Side-chain replacements in a minibinder against bacterial phosphoglycolate phosphatase

A cysteine in a surface helix was the most distinctive residue of the site on the target, bacterial phosphoglycolate phosphatase. It shared this surface with phenylalanines, a proline-containing loop and several lysines. All structures and binding outcomes described here were computed, and none was measured in an experiment.

Target sequence: MLKKTILFDLDGTLIDSTSAILDGFDAAFKAFGEPLRDHEAIKALIGFPLDVAFEKLGVPKEKTSEYINAYRSVYQKIYIEQTSLLSLAKESVYEASLFADLAVVTTKSSKFSKPLLDHLGIGEYFKVIIGRDDVTYPKPNAEPILLALEKLSKSKENAFMIGDTHLDIQAACNAGIKPIAVSSGYESKESLAKFKIPLFENTYEAVKHIKNIR

Starting sequence of the 91-residue minibinder: GKANIKYEDLSPLELQMADGKKNYLASLGLDSKEVYEDFMAFLEKFIEKNKKALDKEAKNPEPNRLLYYELLEKFWAEAFAFSDEMEAKHQ

Predicted complex (target, then binder):
């Protein structure tokens, strides 16, 4: 039965890229002679677009492009080797593929997302990957979710967004599809619980829940 | 609580907030006419309270704007309190 649709976030949902992301931010601030930022502060911003994240970390808006370039100059060299699947992520994606059409919706560039997912052995399961560079307005805007559904030729009916931050939940609500939260990533269970939506430890439990919805 | 605002007069960000919260309330079973009227009154108060920031965002919207994210985060924080009130009132 392949009539459901499941959209997955990447960082904090299917993958752990924390060390590569932190190294990229450190490299950017170092390149411009700025003090390194606190790593907990950076981790709290994983999921935001890079320009927004740098601005929240004190980079003037007009300089964020330069910082992003410095970030990427390091990230592109290390992201494959410094990223791993989160617990049960591969099993989750395989199980979901048996009953749903799958896409990725991420604020990570699709340039990095596609090779990474292939390296991690799960790229074959996703018919569509929507990255930051595919949209004008990233999450929490509805645009990336609506684009994913369009490219899948699927309606909002029986469509689900699995993610680990309020940005994912809000994007799903804005798009009119069903949000499912996982506590495997960068936002606390307490924060996610405030949304009063289904919340699971990992994507495998989230996928099992979706499978049993009639 | 009847509001005077109309959907046709909402900016793109205001419309996204309205639609997103309405969809969220519906997911909780809070989709009656009475809840909708209270929601529109809530939205009107939020817009009035934050008019300067919302107008600034509407004049020169840019992708990945910090103000855009701050307004959405503020809206959803206040919307949690509203959702709790609606559940208590309309159970």
């Amino acid at each position: 039965m392949l009539k459901k649709t499941i959209l997955f976030d990447l960082d904090g949902t299917l993958i752990d890229s924390t060390s590569a992301i932190l190294d990229g931010f450190d490299a950017a601030f170092k390149a411009f002679g700025e003090p390194l930022r606190d790593h907990e502060a950076i981790k709290a911003l994983i999921g935001f677009p890079l320009d927004v994240a740098f601005e929240k970390l004190g980079v003037p808006k007009e300089k964020t492009s330069e910082y992003i370039n410095a970030y990427r100059s390091v990230y592109q060299k290390i992201y494959i080797e410094q990223t791993s699947l989160l617990s049960l992520a591969k099993e989750s994606v395989y199980e979901a593929s048996l009953f749903a059409d799958l896409a990725v919706v991420t604020t990570k560039s699709s340039k990095f997302s596609k090779p990474l997912l292939d390296h991690l052995g799960i790229g074959e399961y996703f018919k569509v990957i929507i990255g930051r560079d595919d949209v004008t307005y990233p999450k929490p805007n509805a645009e990336p979710i609506l684009l994913a559904l369009e490219k899948l030729s699927k309606s909002k009916e029986n469509a689900f967004m699995i993610g680990d931050t309020h940005l994912d939940i809000q994007a799903a609500c804005n798009a009119g599809i069903k949000p499912i939260a996982v506590s495997s990533g960068y936002e606390s269970k307490e924060s996610l619980a405030k949304f009063k939506i289904p919340l699971f430890e990992n994507t495998y439990e989230a996928v099992k829940h979706i499978k049993n919805i009639r | 609580g009847k509001a005077n605002i109309k959907y046709e007069d909402l900016s793109p960000l205001e419309l996204q907030m309205a639609d997103g919260k309405k969809n969220y309330l519906a997911s909780l079973g809070l989709d009656s006419k009475e809840v909708y009227e209270d929601f529109m009154a809530f939205l009107e108060k939020f817009i009035e309270k934050n008019k300067k920031a919302l107008d600034k965002e509407a004049k020169n919207p840019e992708p990945n704007r910090l103000l855009y994210y701050e307004l959405l985060e503020k809206f959803w924080a206040e919307a949690f309190a509203f959702s709790d009130e609606m559940e208590a009132k309309h159970q």

The binder met the target with its first and third helices and the loop preceding the third. Binder Asn23, Tyr24 and Trp76 gathered around target Cys173, while binder Tyr69 lay among target Phe48, Pro49, Val52, Lys139, Pro140 and Leu167. Each round compared a variant with its parent, the best design up to that point.

In round 1, the p.Phe80Ile variant was expected to bind more strongly than the parent. On the binder's third helix, the old ring and the new branched side chain both rested against target Lys194 and Phe195. The contacts therefore did not explain the gain, although a less bulky residue may have fitted more easily. Ile80 was carried forward.

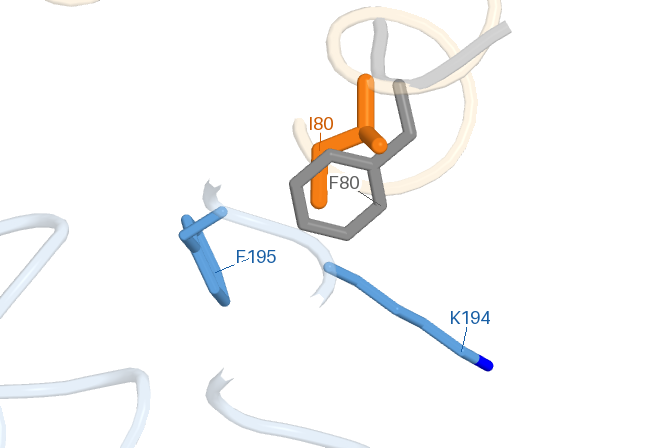
The p.Phe80Ile replacement beside target Lys194 and Phe195, with the old side chain in gray, the new one in orange and target residues in blue. In every panel, a dashed line is a polar contact in that particular model; the text follows the consensus of the predictions, so the two can differ.

In the modelled complex of round 2, p.Ile80His bound about as favorably as the parent. Histidine kept the contacts with target Lys194 and Phe195 and added a hydrogen bond to the Lys194 backbone, while binder Trp76 lost contact with target Cys173. These changes may have offset each other, and the parent was retained.

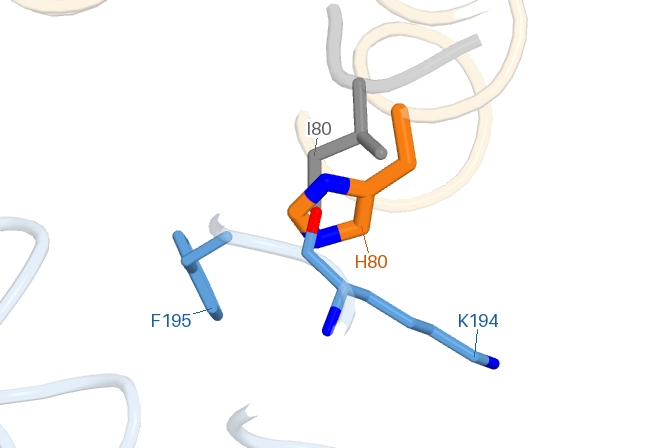
The p.Ile80His replacement beside target Lys194 and Phe195.

The predicted effect of p.Asn64Met/p.Trp76Val, in round 3, was to weaken binding greatly. In the binder's loop, methionine reached target Arg132 as well as Pro138, but binder Glu62 lost its salt bridge to target Lys61. On the third helix, valine kept the tryptophan's contacts with target Gln170 and Phe195 but not Cys173. Removing the broad indole plausibly left that surface poorly covered, though neither replacement was tested alone. Both were discarded.

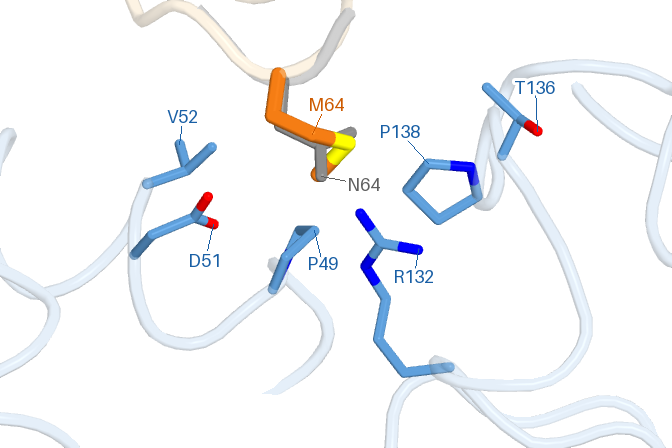
The p.Asn64Met replacement, with target residues including Arg132, Thr136 and Pro138.

In round 4, p.Asn23Leu made for a worse predicted binder and was dropped. On the first helix, asparagine had lain against target Cys173 and hydrogen-bonded to its backbone, whereas leucine touched target Gly176 instead. Leucine is similar in size but has no side-chain amide, which suggested that the hydrogen bond mattered.

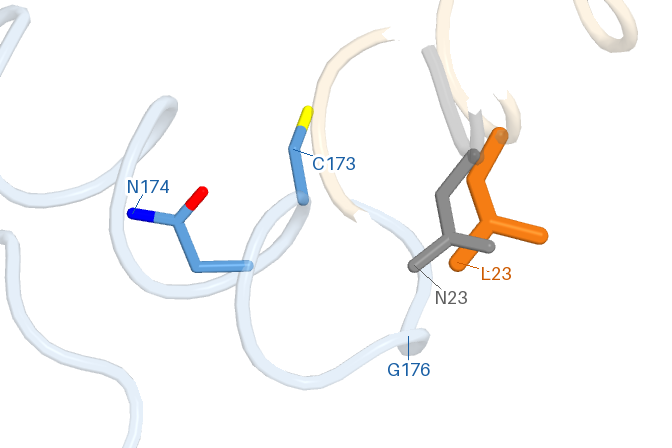
The p.Asn23Leu replacement beside target Cys173, Asn174 and Gly176.

With p.Pro63Gly in place in round 5, predicted binding rose. Proline in the binder's loop had leaned on target Thr136 and Tyr137, whereas glycine made a backbone hydrogen bond to target Lys61. Binder Glu62 lost its salt bridge to that lysine, and binder Asn64 left target Pro138. Meanwhile, binder Arg65 formed a salt bridge with target Asp51, despite approaching the like charge of target Arg132. Glycine has the backbone NH and flexibility that proline lacks, which probably let the loop settle differently. Gly63 was kept.

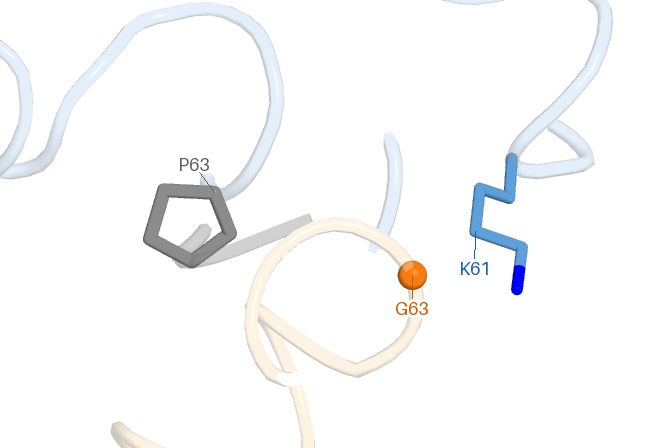
The p.Pro63Gly replacement near target Lys61, with the old binder laid onto the new pose.

For p.Glu73Asn/p.Ile80Val, in round 6, binding was expected to be weaker than the parent's. Binder Glu73, on the third helix, had formed a salt bridge with target Lys56, but the neutral asparagine only grazed target His166. Valine touched target Lys194 as well as Phe195, while binder Trp76 lost contact with Phe195. Either the missing charge or the altered packing could have been responsible, and the pair was not kept.

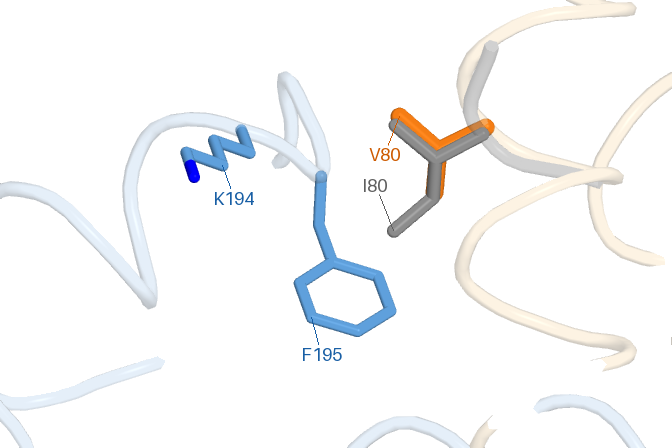
The p.Ile80Val replacement beside target Lys194 and Phe195.

As modelled in round 7, p.Asn23Ser/p.Leu66Phe bound far less favorably than the parent and was set aside. The shorter serine lost the hydrogen bond to the backbone of target Cys173 and scarcely reached the surface. On the third helix, phenylalanine lay against target Glu55 and Lys56, as leucine had. The lost bond echoed round 4, but a cost from the larger ring could not be excluded.

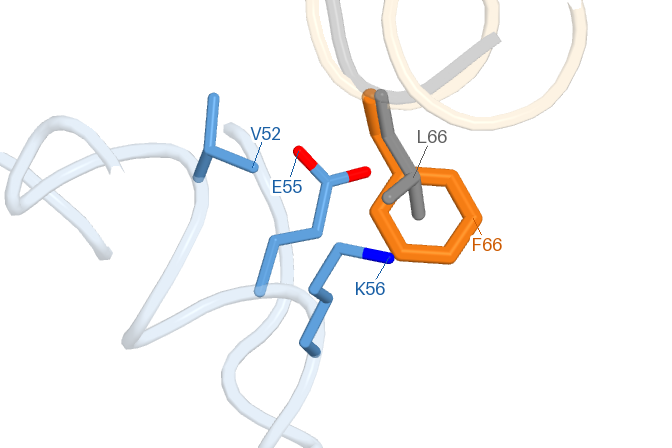
The p.Leu66Phe replacement beside target Val52, Glu55 and Lys56.

In round 8, p.Arg65Lys/p.Glu87Asp left computed binding essentially as it was. Early in the third helix, lysine reproduced both the arginine's salt bridge to target Asp51 and its closeness to target Arg132. Near the far end, the shorter aspartate lost the glutamate's salt bridge to target Lys196, suggesting that this bridge contributed little. The parent was unchanged.

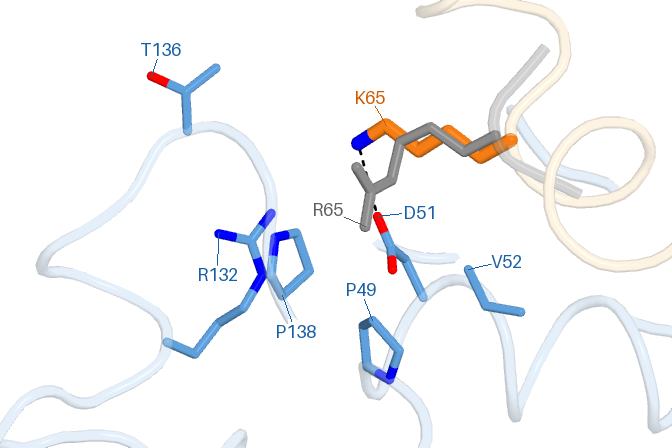
The p.Arg65Lys replacement, with target residues including Asp51, Val52 and Arg132.

In round 9, p.Gly63Ala/p.Tyr68Trp made for a much worse predicted binder. Alanine lost the loop's hydrogen bond to target Lys61. On the third helix, tyrosine had only brushed target Pro140 and Asn141, whereas tryptophan covered these along with Tyr137 and Pro138. Broader contact thus did not ensure a better outcome. The methyl group may have restricted the loop, or the indole may have crowded the interface. Neither was retained.

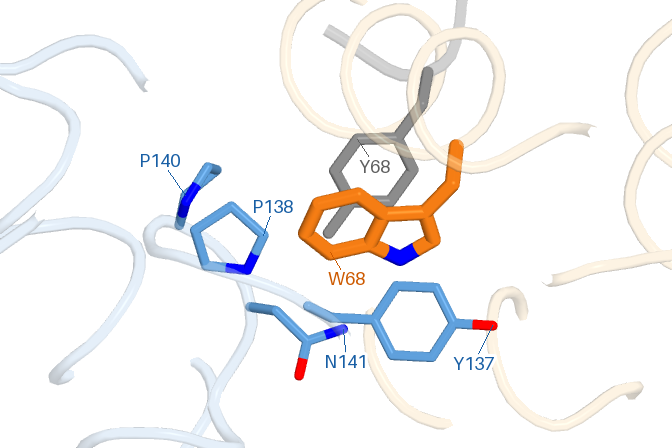
The p.Tyr68Trp replacement beside target Tyr137, Pro138, Pro140 and Asn141.

With p.Leu72Thr/p.His90Tyr in round 10, modelled binding rose. On the third helix, leucine had rested on target Pro140, while threonine only skimmed Pro140 and Gln170. Neither residue at binder position 90 made a lasting contact. Binder Tyr68, however, settled onto target Pro140 and hydrogen-bonded to the Asn141 backbone, and binder Tyr69 gained contact with target Lys139, although binder Gln16 lost its hydrogen bond to Asn141. The smaller threonine may have made room for the tyrosines, but the gain could be assigned only to the pair, which was carried forward.

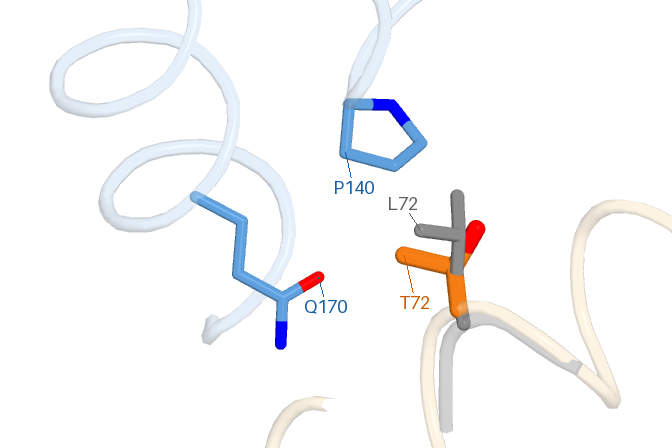
The p.Leu72Thr replacement beside target Pro140 and Gln170.

Carrying p.Tyr68Trp/p.Glu87Asp in round 11, the binder was predicted to attach less firmly. Tryptophan lay against target Pro140 and Asn141 without the tyrosine's bond to the Asn141 backbone, while binder Gln16 regained its own bond to that residue. Aspartate again fell short of target Lys196. Its tolerance in round 8 cast suspicion on the tryptophan, although neither was tested alone. The parent stood.

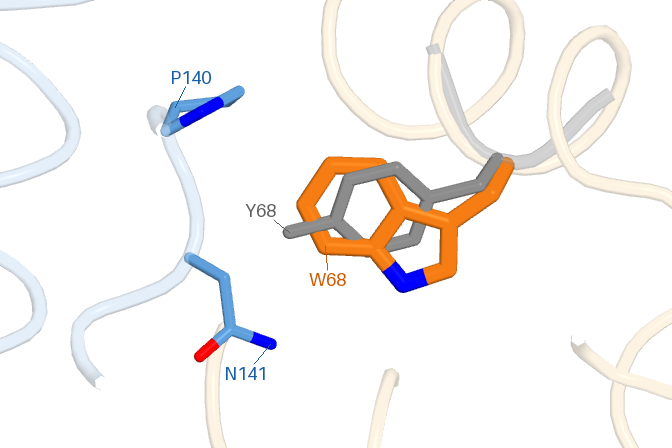
The p.Tyr68Trp replacement beside target Pro140 and Asn141.

For p.Glu73Asp, in round 12, expected binding was on par with the parent's. Aspartate gave up the glutamate's contact with target Phe48 but preserved the hydrogen bond to target His166. A carboxylate on either length of side chain seemed sufficient, and Glu73 remained.

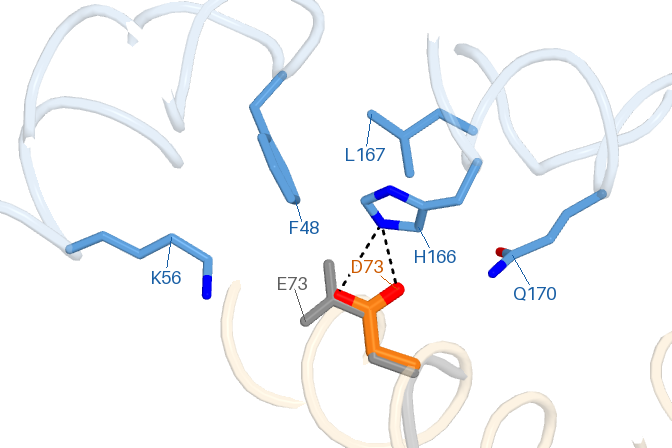
The p.Glu73Asp replacement, with target residues including Phe48, Lys56 and His166.

In the round 13 model, p.Ile80His bound about as favorably as the parent. Histidine and isoleucine both lay against target Lys194 and Phe195. Together with round 2, this implied that the position did not require a strictly aliphatic residue. Ile80 stayed.

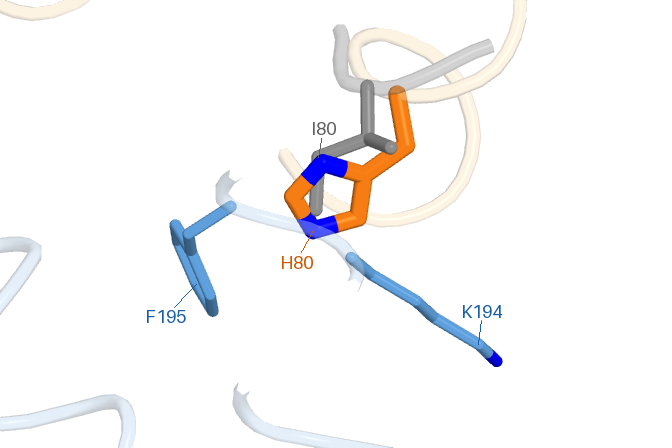
The p.Ile80His replacement near target Lys194 and Phe195.

In round 14, p.Gln16His/p.Gly20Leu had little effect on predicted binding and was not adopted. On the first helix, histidine added target Asn141 to the glutamine's contact with Asn174, and leucine rested on target Cys173, which glycine had hardly reached. Binder Asn23 also gained packing against Cys173, and binder Ser83 hydrogen-bonded to target Lys196. These added contacts brought no evident benefit.

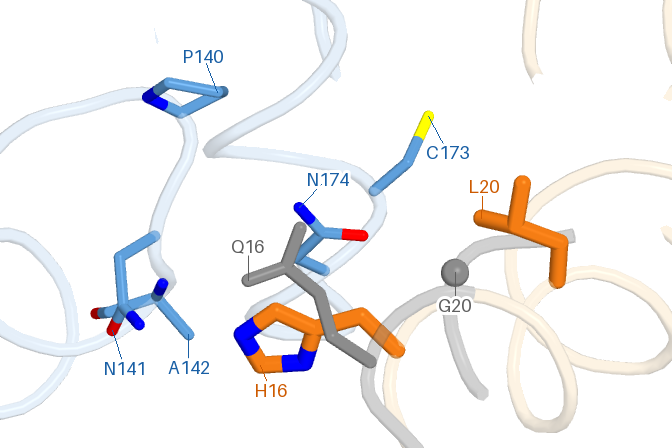
The p.Gln16His/p.Gly20Leu replacements, with target residues including Asn141, Cys173 and Asn174.

In round 15, p.Leu15Lys/p.Lys21Gly made for a better predicted binder, which became the parent. Neither first-helix position held a stable contact with the target before or after. Binder Asn23 gained packing against target Cys173, and binder Ser83 a hydrogen bond to target Lys196, but both had appeared in round 14 without benefit. The contacts therefore left the gain unexplained, and an indirect effect on the helix was only a possibility.

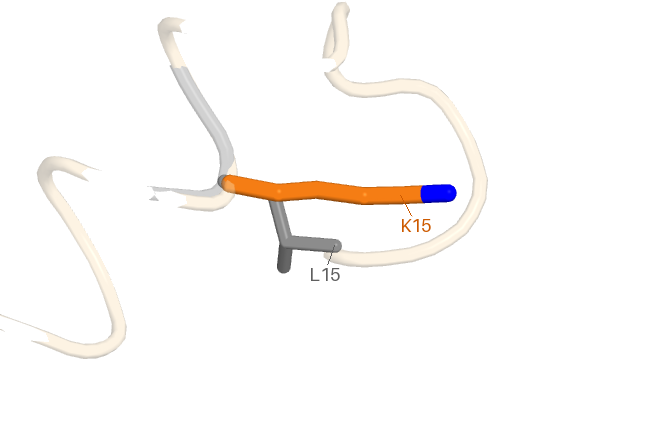
The p.Leu15Lys replacement, with no target residue close enough to be drawn.

With p.Gly20His/p.Asn23Tyr in round 16, computed binding fell sharply. Histidine lay against target Gln170, Cys173 and Asn174, where glycine had made almost no contact. Tyrosine spread across target Cys173, Gly176 and Ile177, trading the asparagine's bond to the Cys173 backbone for bonds to the backbones of Ile177 and Lys178. Binder Gly63 also lost its bond to target Lys61, so the added bulk may have shifted the binder. The pair was discarded.

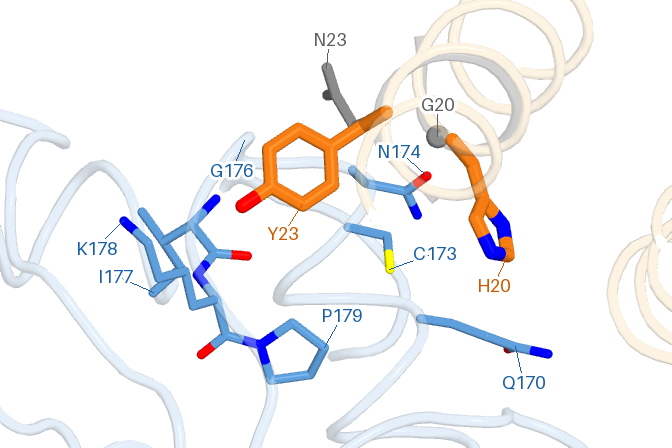
The p.Gly20His/p.Asn23Tyr replacements, with target residues including Gln170, Cys173, Ile177 and Lys178.

Carrying p.Gln16Ser in round 17, the binder was expected to attach about as firmly as the parent. Glutamine had rested on target Asn174, which serine scarcely reached, so this contact appeared dispensable. Gln16 was retained.

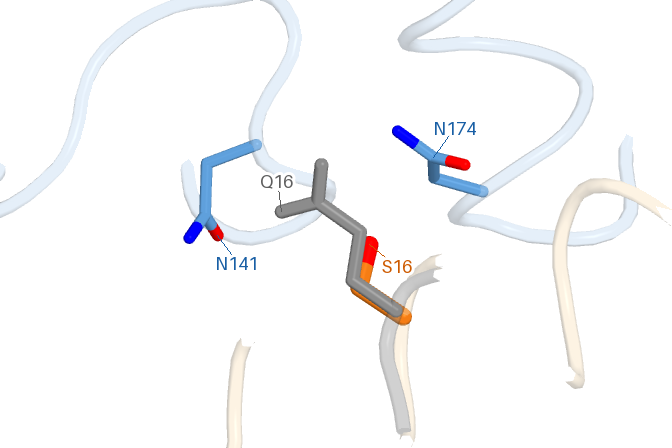
The p.Gln16Ser replacement beside target Asn141 and Asn174.

The best design overall was that of round 15, p.Leu15Lys/p.Lys21Gly/p.Pro63Gly/p.Leu72Thr/p.Phe80Ile/p.His90Tyr. It was predicted to bind far better than the starting design, and its interface was modelled with confidence.

Its sequence was: GKANIKYEDLSPLEKQMADGGKNYLASLGLDSKEVYEDFMAFLEKFIEKNKKALDKEAKNPEGNRLLYYELTEKFWAEAIAFSDEMEAKYQ

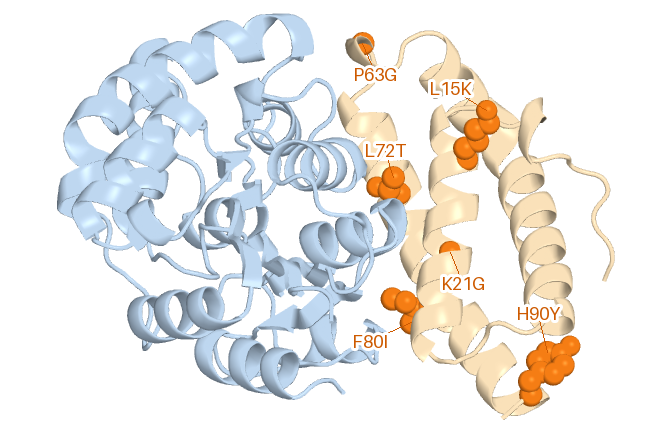
The whole final complex, with the target in pale blue, the binder in pale orange and side chains that differ from the start as orange spheres.

Taken together, the predictions favored a binder that combined aromatic packing with hydrogen bonds to the target's backbone. Binder Tyr24, Tyr68 and Tyr69 bonded to the backbones of target Phe195, Asn141 and Lys139, respectively, and binder Trp76 covered target Gln170 and Cys173, although Tyr24 and Tyr69 were never varied. The models preferred asparagine at binder position 23, against the Cys173 backbone, glycine at 63, beside target Lys61, and isoleucine or histidine over phenylalanine at 80. Binder Thr72 with Tyr90, and Lys15 with Gly21, were supported only as pairs.

The favored designs also placed a positive side chain at binder position 65 near target Asp51, an acid at 73 near target His166, and acids at 84 and 87 near target Lys196, with some latitude at binder positions 16, 65, 73 and 87. The predictions argued against leucine at 23 and, less certainly because the replacements came in pairs, against serine or tyrosine there, tryptophan at 68, a small residue at 76 and loss of the charge at 73. Larger side chains that merely touched more of the target were not favored.